User: What is the target?

Advisor: It is a polymerase beta nucleotidyltransferase domain-containing protein from a Latescibacteria bacterium, possibly just one domain of it. The site combines a largely hydrophobic helix face, neighboring strands rich in aspartate, and the loops around them.

User: Here is the target sequence: MFETDVLDRALKARRGQRNRERVALIDHVASALRVCREKYGVREAFIVGSLIFPHRWDHKSDVDVAIGGASNHILDVMKVVEDVVERDVDVIDLDLHMSADRFRKKGMKIYG

And here is the starting design, a 65-residue minibinder: MTPEERAIVEALLSDPDYEVPRLDLAAFNRLYSLVQAYAYEHGLSGDVEREAKRRVRRAAWRAAQ

Backbone model:
């Protein structure tokens, strides 16, 4: 019982810390995407992938974003977001991707 | 996609030693998006797509200095 309670508390604290890290990262990525709106005229932006799902994300997860109206700036957007995060970033071009509507439906909309 | 673009995309996705040609920024952006779309359309593994995109990204950064 004592050992089980201590383990349960430790696991809960770890999940809480992970979730706070995830939310902080979302905020940083959203801010970077808003910079891209101003700098490159990006029309719409979403955070997608594991970052928006508390149970799927850990500190090793890549950052995935989906953007529309920015086919000429995919690599520029990638750089802005990568400068904010310490991990690989993938940028999905909503103007060319066959599953663009699924990303729009399931993603966290930042603007557009 | 032009025949030239298709050839580059297919080479990237099939040949790990293929060197991305020197392109301008607009062409690198388009190539990145085409690799992504092609890999999805043909059901290629995420690892193959990811590596090809890394090589495009690296080539674009190298060209920018």
């Amino acid at each position: 019982m004592f050992e089980t309670d201590v383990l349960d508390r430790a696991l809960k604290a770890r999940r809480g810390q992970r979730n706070r890290e995830r939310v902080a990262l979302i905020d940083h990525v959203a801010s970077a995407l808003r910079v891209c709106r101003e700098k490159y005229g990006v029309r719409e932006a979403f955070i997608v992938g594991s970052l928006i799902f508390p149970h799927r994300w850990d500190h090793k997860s890549d950052v995935d974003v989906a953007i529309g109206g920015a086919s000429n700036h995919i690599l520029d957007v990638m750089k802005v977001v990568e400068d904010v995060v310490e991990r690989d970033v993938d940028v999905i071009d909503l103007d060319l991707h066959m599953s663009a509507d699924r990303f729009r439906k399931k993603g966290m909309k930042i603007y557009g | 996609m032009t025949p030239e673009e298709r050839a580059i995309v297919e080479a990237l996705l099939s040949d790990p030693d293929y060197e991305v040609p020197r392109l301008d920024l607009a062409a690198f952006n388009r190539l990145y998006s085409l690799v992504q779309a092609y890999a999805y359309e043909h059901g290629l593994s995420g690892d193959v797509e990811r590596e090809a995109k890394r090589r495009v990204r690296r080539a674009a950064w190298r060209a920018a200095q």

How do they fit together?

Advisor: The binder's second helix runs from the target's Asn72 and Leu75, past Asp93, to the loop around His97. Its third helix offers positive charges to the target's Glu82 and Asp90. All structures and binding outcomes here are predictions from computed models, not measurements.

User: The starting design is the reference until a round improves on it. What does the substitution A60F do?

Advisor: It is predicted to weaken binding greatly. The binder's Ala60, in the third helix, only grazes the target's Leu75, and with phenylalanine the complex cannot be modeled reliably. There may be too little room for a ring.

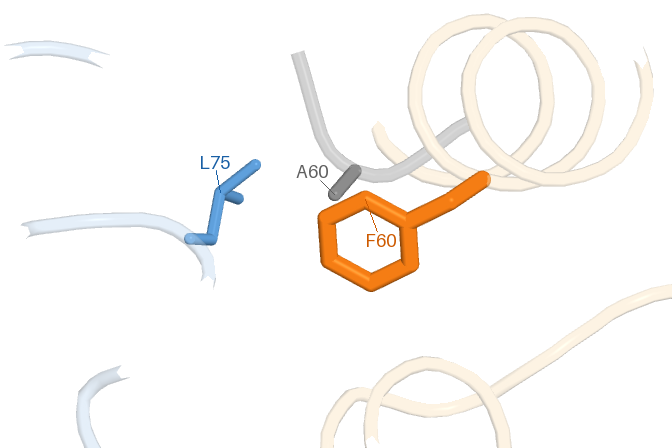
A60F beside the target's Leu75, with the old side chain in gray, the new one in orange and the target in blue. Throughout, dashed lines are the polar contacts of just the one model drawn; the discussion ignores those that don't recur across predictions.

User: What about Y40F, in the second helix?

Advisor: Predicted binding stays about the same. Phenylalanine loses the tyrosine's hydrogen bonds to the target's Ser99 and Arg102 but still rests on His97 and Ser99. The hydroxyl appears dispensable.

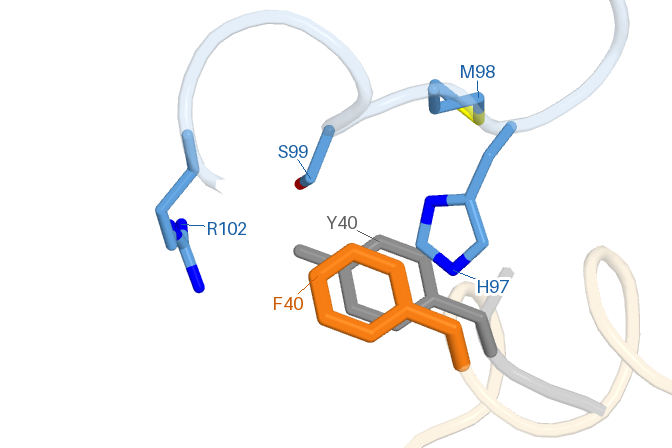
Y40F with the target's His97, Met98, Ser99 and Arg102.

User: And N29Y, earlier in that helix?

Advisor: That substitution is predicted to weaken binding. The binder's Asn29 nestles against the target's Asn72, His73 and Leu75, and hydrogen-bonds to the backbone of Asn72, Ile74 and Leu75. Tyrosine leaves no dependable binding arrangement, probably because its bulky ring cannot replace a compact amide.

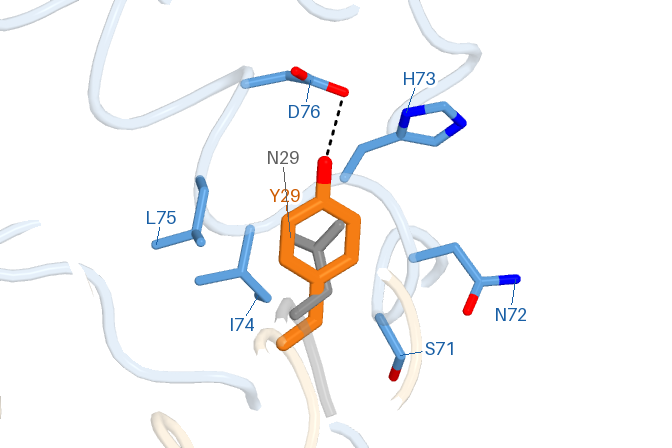
N29Y with the target's stretch from Ser71 to Asp76.

User: How does R50K fare in the third helix?

Advisor: It is predicted to strengthen binding. Arginine only brushes the target's Asp62, whereas lysine forms a salt bridge with it. Both are positive, so the gain may come from how the charge is placed. This design becomes the reference.

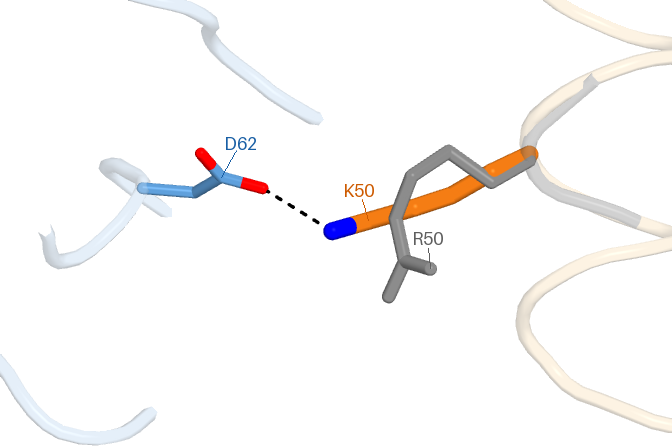
R50K with the target's Asp62.

User: What happens with N29M?

Advisor: Binding is predicted to weaken sharply, and no reliable complex emerges. Methionine is flexible, but it cannot supply the asparagine's hydrogen bonds to the target's backbone. Together with the tyrosine result, this suggests the position needs a small polar group.

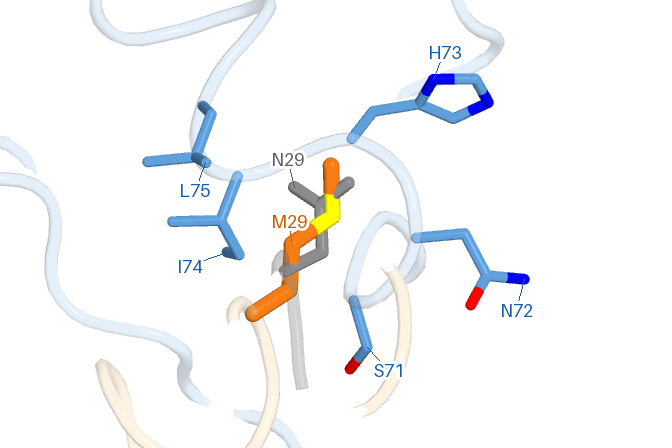
N29M with the target's stretch from Ser71 to Leu75.

User: What if a round combines A37V, E41Q and K50Q?

Advisor: Together they are predicted to weaken binding. In the second helix, Val37 sits more fully on the target's Leu96 than alanine does, and Gln41 keeps glutamate's contact with the target's Met98. Neutral Gln50 loses the salt bridge to the target's Asp62, and the binder's Gln36 slips off the target's His97. The lost charge is a plausible cause, but the substitutions cannot be separated.

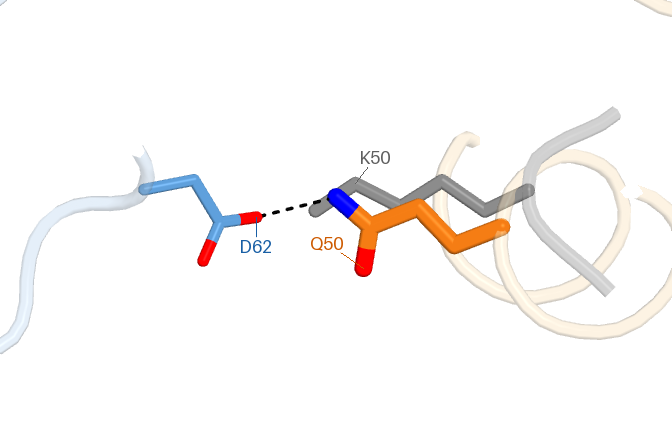
K50Q with the target's Asp62.

User: What does R54L do in the third helix?

Advisor: It makes little difference to predicted binding. The arginine's salt bridge to the target's Asp88 disappears, and leucine finds no lasting partner. That charge pair seems to contribute little, so the reference stands.

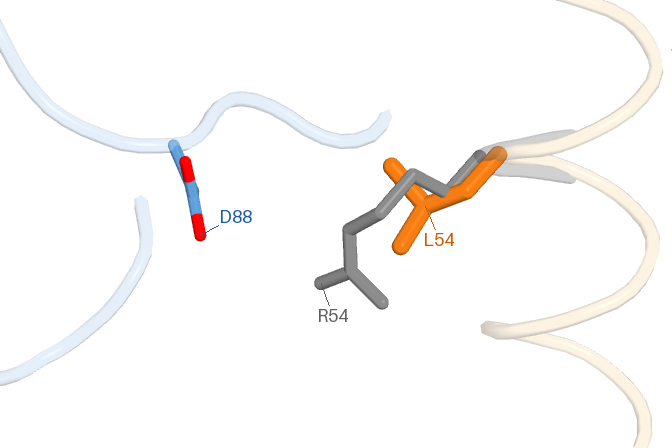
R54L with the target's Asp88.

User: And A37E on its own?

Advisor: The substitution is predicted to weaken binding. Alanine lightly touches the target's Leu96, while glutamate lies against Met98, and the binder's Trp61 gains contact with the target's Lys79. These added contacts do not explain the loss, though a charge beside hydrophobic side chains could be costly.

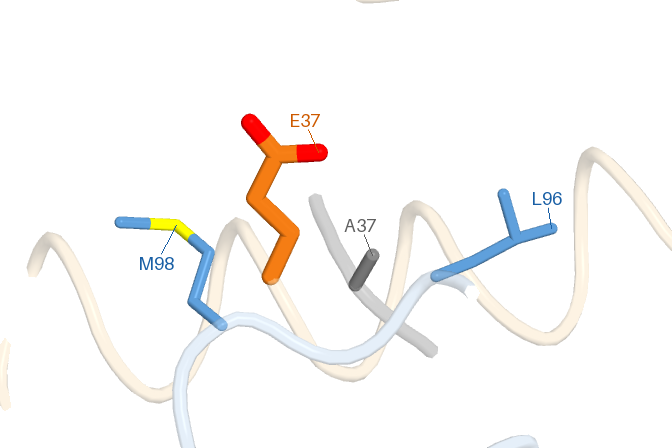
A37E with the target's Leu96 and Met98.

User: How about Y32S, E41A and R57D together?

Advisor: This round is predicted to weaken binding severely, leaving no trustworthy model of the complex. In the reference, Tyr32 of the second helix covers the target's Ile74, Leu75 and Met78 and hydrogen-bonds to Asp90. The binder's Glu41 touches the target's Met98, while Arg57 of the third helix lies on the target's Met78 and pairs with Glu82. Serine removes a large ring and aspartate puts a negative charge near Glu82. Either could hurt, but neither is tested alone.

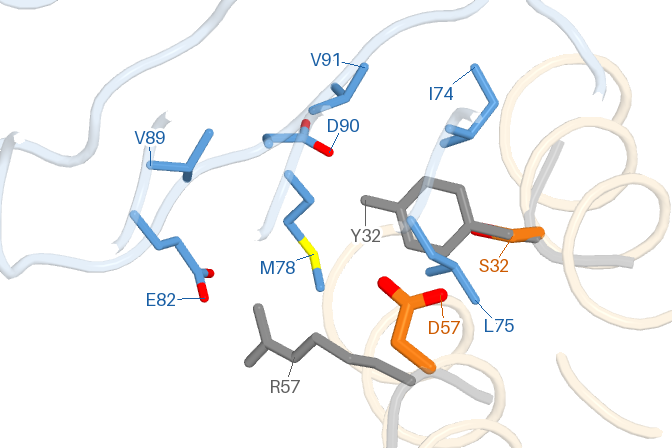
Y32S and R57D with target residues including Ile74, Leu75, Met78, Glu82 and Asp90.

User: What does Y32F do?

Advisor: It is predicted to strengthen binding. The ring stays on the target's Ile74, Leu75 and Met78 while giving up the hydrogen bond to Asp90, and the binder's Arg57 now also reaches the target's Leu75. This hydrophobic patch seems to prefer a fully nonpolar ring. Phe32 joins Lys50 in the reference.

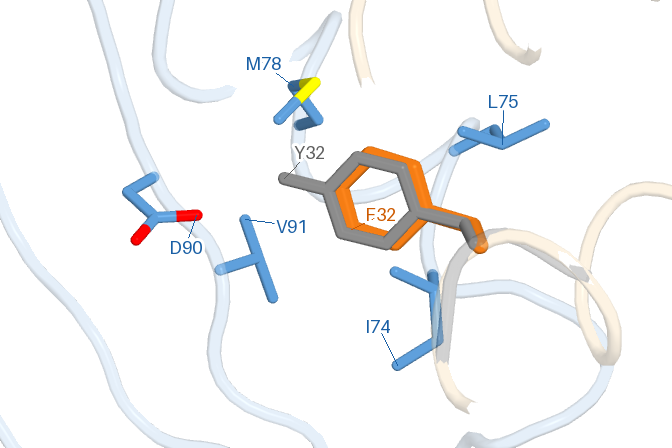
Y32F with the target's Ile74, Leu75, Met78, Asp90 and Val91.

User: And R57F?

Advisor: Binding is predicted to strengthen, making this the new reference. Arginine lies on the target's Leu75 and Met78 and forms a salt bridge with Glu82. Phenylalanine gives up that bridge but spreads across Leu75, Met78, Lys79 and Glu82, and the broad coverage probably outweighs the lost charge pair.

Other contacts shift too. The binder's Leu25, Phe32 and Gln36 gain packing against the target's Leu75, Val91 and Asp93, respectively. The binder's Ser33 and Glu41 lose theirs against the target's Asp93 and Met98, and Gln36 drops its hydrogen bond to the target's Val91 backbone.

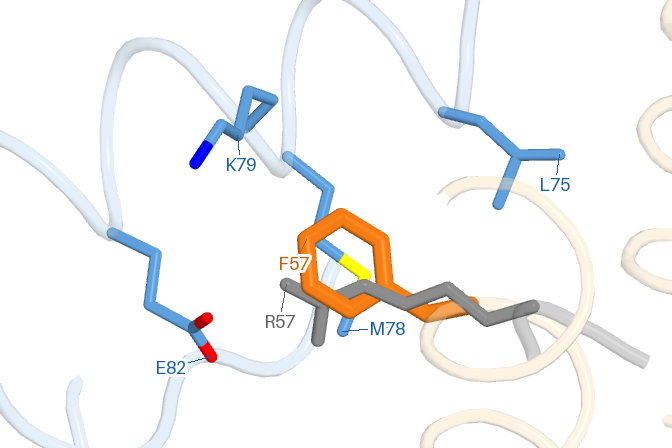
R57F with the target's Leu75, Met78, Lys79 and Glu82.

User: What about F57I at the same position?

Advisor: It is predicted to weaken binding greatly. Isoleucine keeps the target's Met78 but loses Leu75, Lys79 and Glu82. The packing just gained by the binder's Leu25, Phe32 and Gln36 also goes, and some earlier contacts return, including Lys50's bridge to the target's Asp62. A short, branched side chain apparently cannot span this helix face.

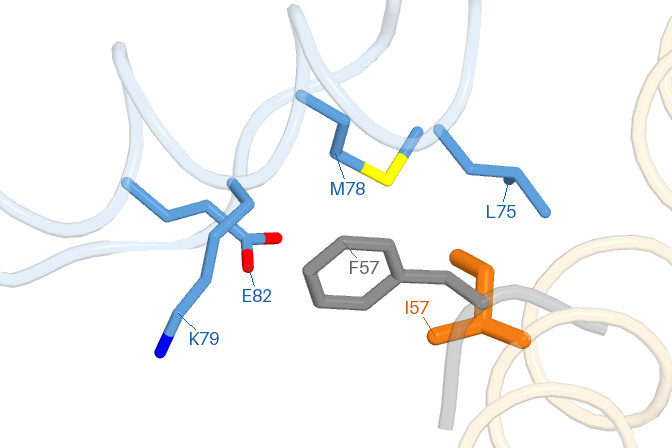
F57I with the target's Leu75, Met78, Lys79 and Glu82.

User: How does A26L fare in the second helix?

Advisor: Predicted binding is essentially unchanged. Alanine has no consistent contact with the target, and leucine reaches its Asn72. Touching this polar loop residue seems to add little, so the substitution is not kept.

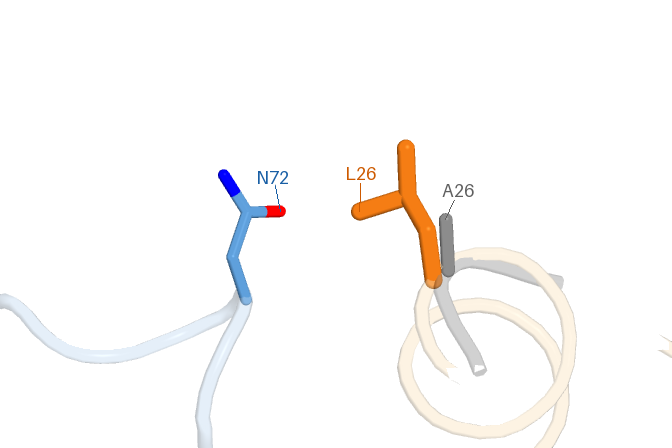
A26L with the target's Asn72.

User: And S33G, also in that helix?

Advisor: The predictions show no real change in binding. Serine hydrogen-bonds to the target's Asp93, whereas glycine merely skims Leu96. That bond appears optional, though the reference keeps serine.

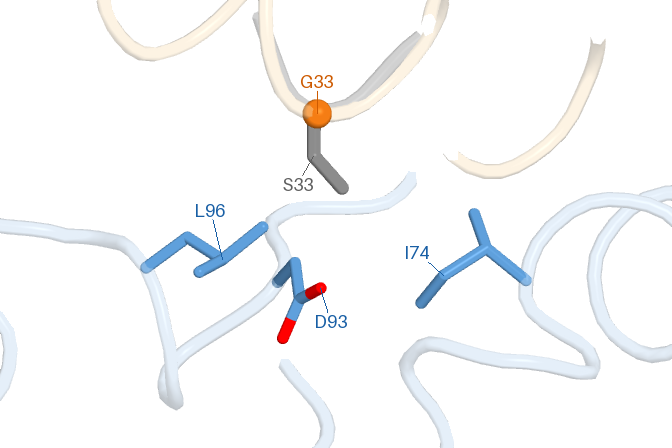
S33G with the target's Ile74, Asp93 and Leu96.

User: What comes of Q36R, Y40P and K50R together?

Advisor: They are predicted to weaken binding drastically. Arg36 still lies on the target's Ile92 and His97, but loses glutamine's packing and backbone hydrogen bond with Asp93. Pro40 only grazes the target's His97, where tyrosine covers His97, Met98 and Ser99 and hydrogen-bonds to Ser99. Proline may also distort the helix.

The binder's Lys50, which in this reference pairs with the target's Asp64 and rests on Asp90, gives way to an arginine bridging Asp62 and Asp90. Since salt bridges remain there, the second-helix substitutions are likelier causes, though none is isolated.

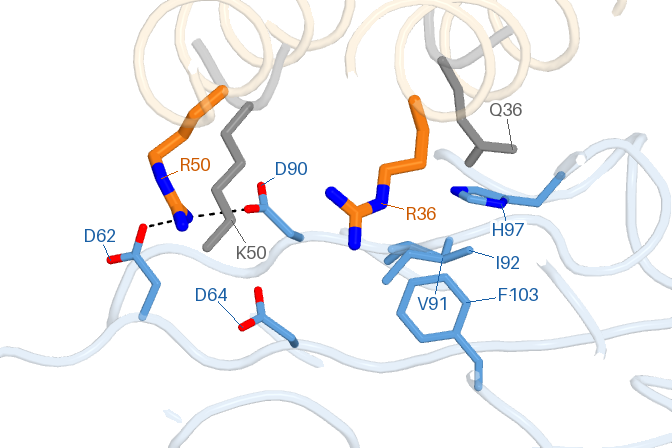
Q36R and K50R with target residues including Asp62, Asp64, Asp90, Ile92 and His97.

User: What about F28Y, L44Y and W61L together?

Advisor: The combination is predicted to strengthen binding, and all of it enters the reference. In the second helix, Tyr28 just brushes the target's Leu75, as phenylalanine does. Position 44, in a binder loop, has no persistent target contact with either residue. In the third helix, Leu61 keeps tryptophan's contact with the target's Lys79 but leaves Leu75, which the binder's Leu25 also releases. The contacts do not explain the gain, and no single substitution can be credited.

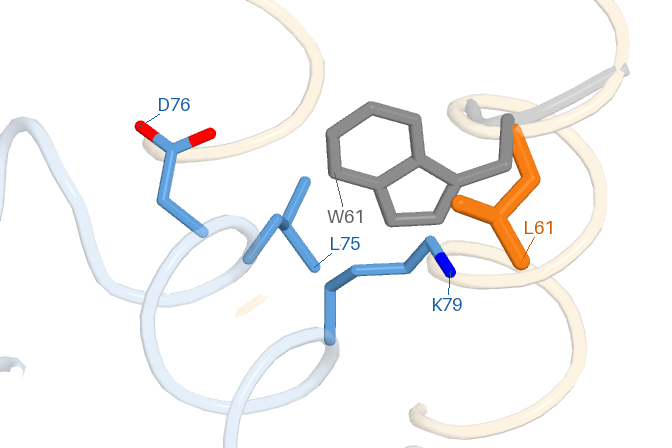
W61L with the target's Leu75, Asp76 and Lys79.

User: What does F57M do?

Advisor: A large weakening of binding is predicted. Methionine still touches the target's Leu75, Met78 and Lys79, but not Glu82. As with isoleucine, hydrophobicity alone seems insufficient. The ring's flat, rigid shape and its reach to Glu82 may both matter.

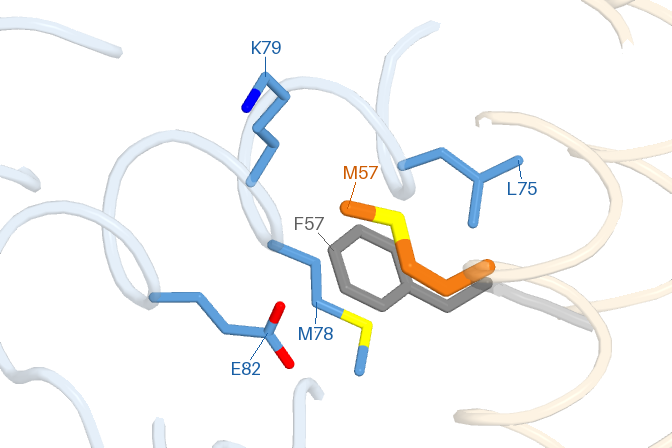
F57M with the target's Leu75, Met78, Lys79 and Glu82.

User: And E41A by itself?

Advisor: Predicted binding holds about level. In this reference Glu41 has no stable target contact, and alanine only skims the target's Met98. This hints that Y32S, R57D or both drive the loss in the round they share with E41A, although the surrounding sequence differs.

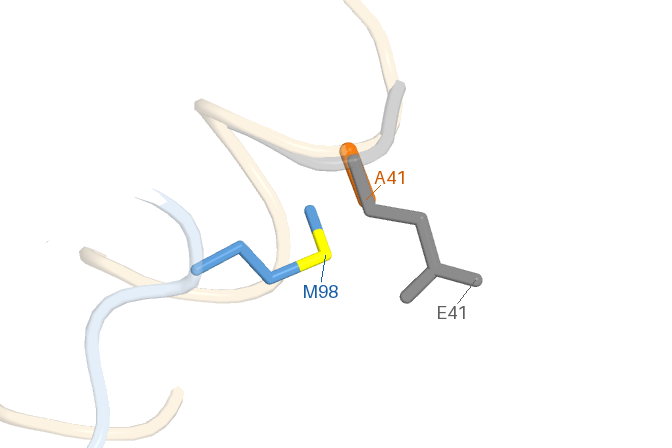
E41A with the target's Met98.

User: Which design comes out best?

Advisor: It is the reference carrying F28Y, Y32F, L44Y, R50K, R57F and W61L. It is predicted to bind far more strongly than the starting design, and its interface is modeled with confidence.

Its sequence is: MTPEERAIVEALLSDPDYEVPRLDLAAYNRLFSLVQAYAYEHGYSGDVEKEAKRRVFRAALRAAQ

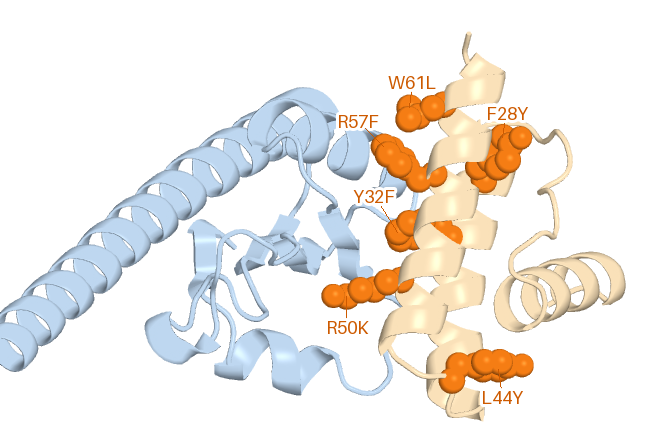
The whole final complex, with the target in pale blue, the binder in pale orange and the side chains that differ from the start as orange spheres.

User: So what does this target want from a binder?

Advisor: The predictions favor nonpolar aromatic rings on the target's helix: the binder's Phe32 against Ile74, Leu75, Met78 and Val91, and its Phe57 across Leu75, Met78, Lys79 and Glu82. Beside them, they favor the compact Asn29, which hydrogen-bonds to the target's backbone at Asn72, Ile74 and Leu75.

Facing the target's aspartates, they favor lysine at binder position 50, which ends up paired with Asp64. The binder's Lys53 bridges to the target's Asp90 but is never varied. Gln36 and an aromatic residue at binder position 40 cover the target's stretch from Ile92 to Ser99 and look worth keeping, although they are removed only together. The binder's Ser33, Glu41, Arg54 and Tyr40 hydroxyl each seem dispensable, and leucine at position 26 adds little.

The predictions disfavor larger replacements for the binder's Asn29, a bulky ring at position 60, glutamate at 37, and isoleucine or methionine at 57. Proline within the second helix is also suspect, though that evidence comes from a combined round.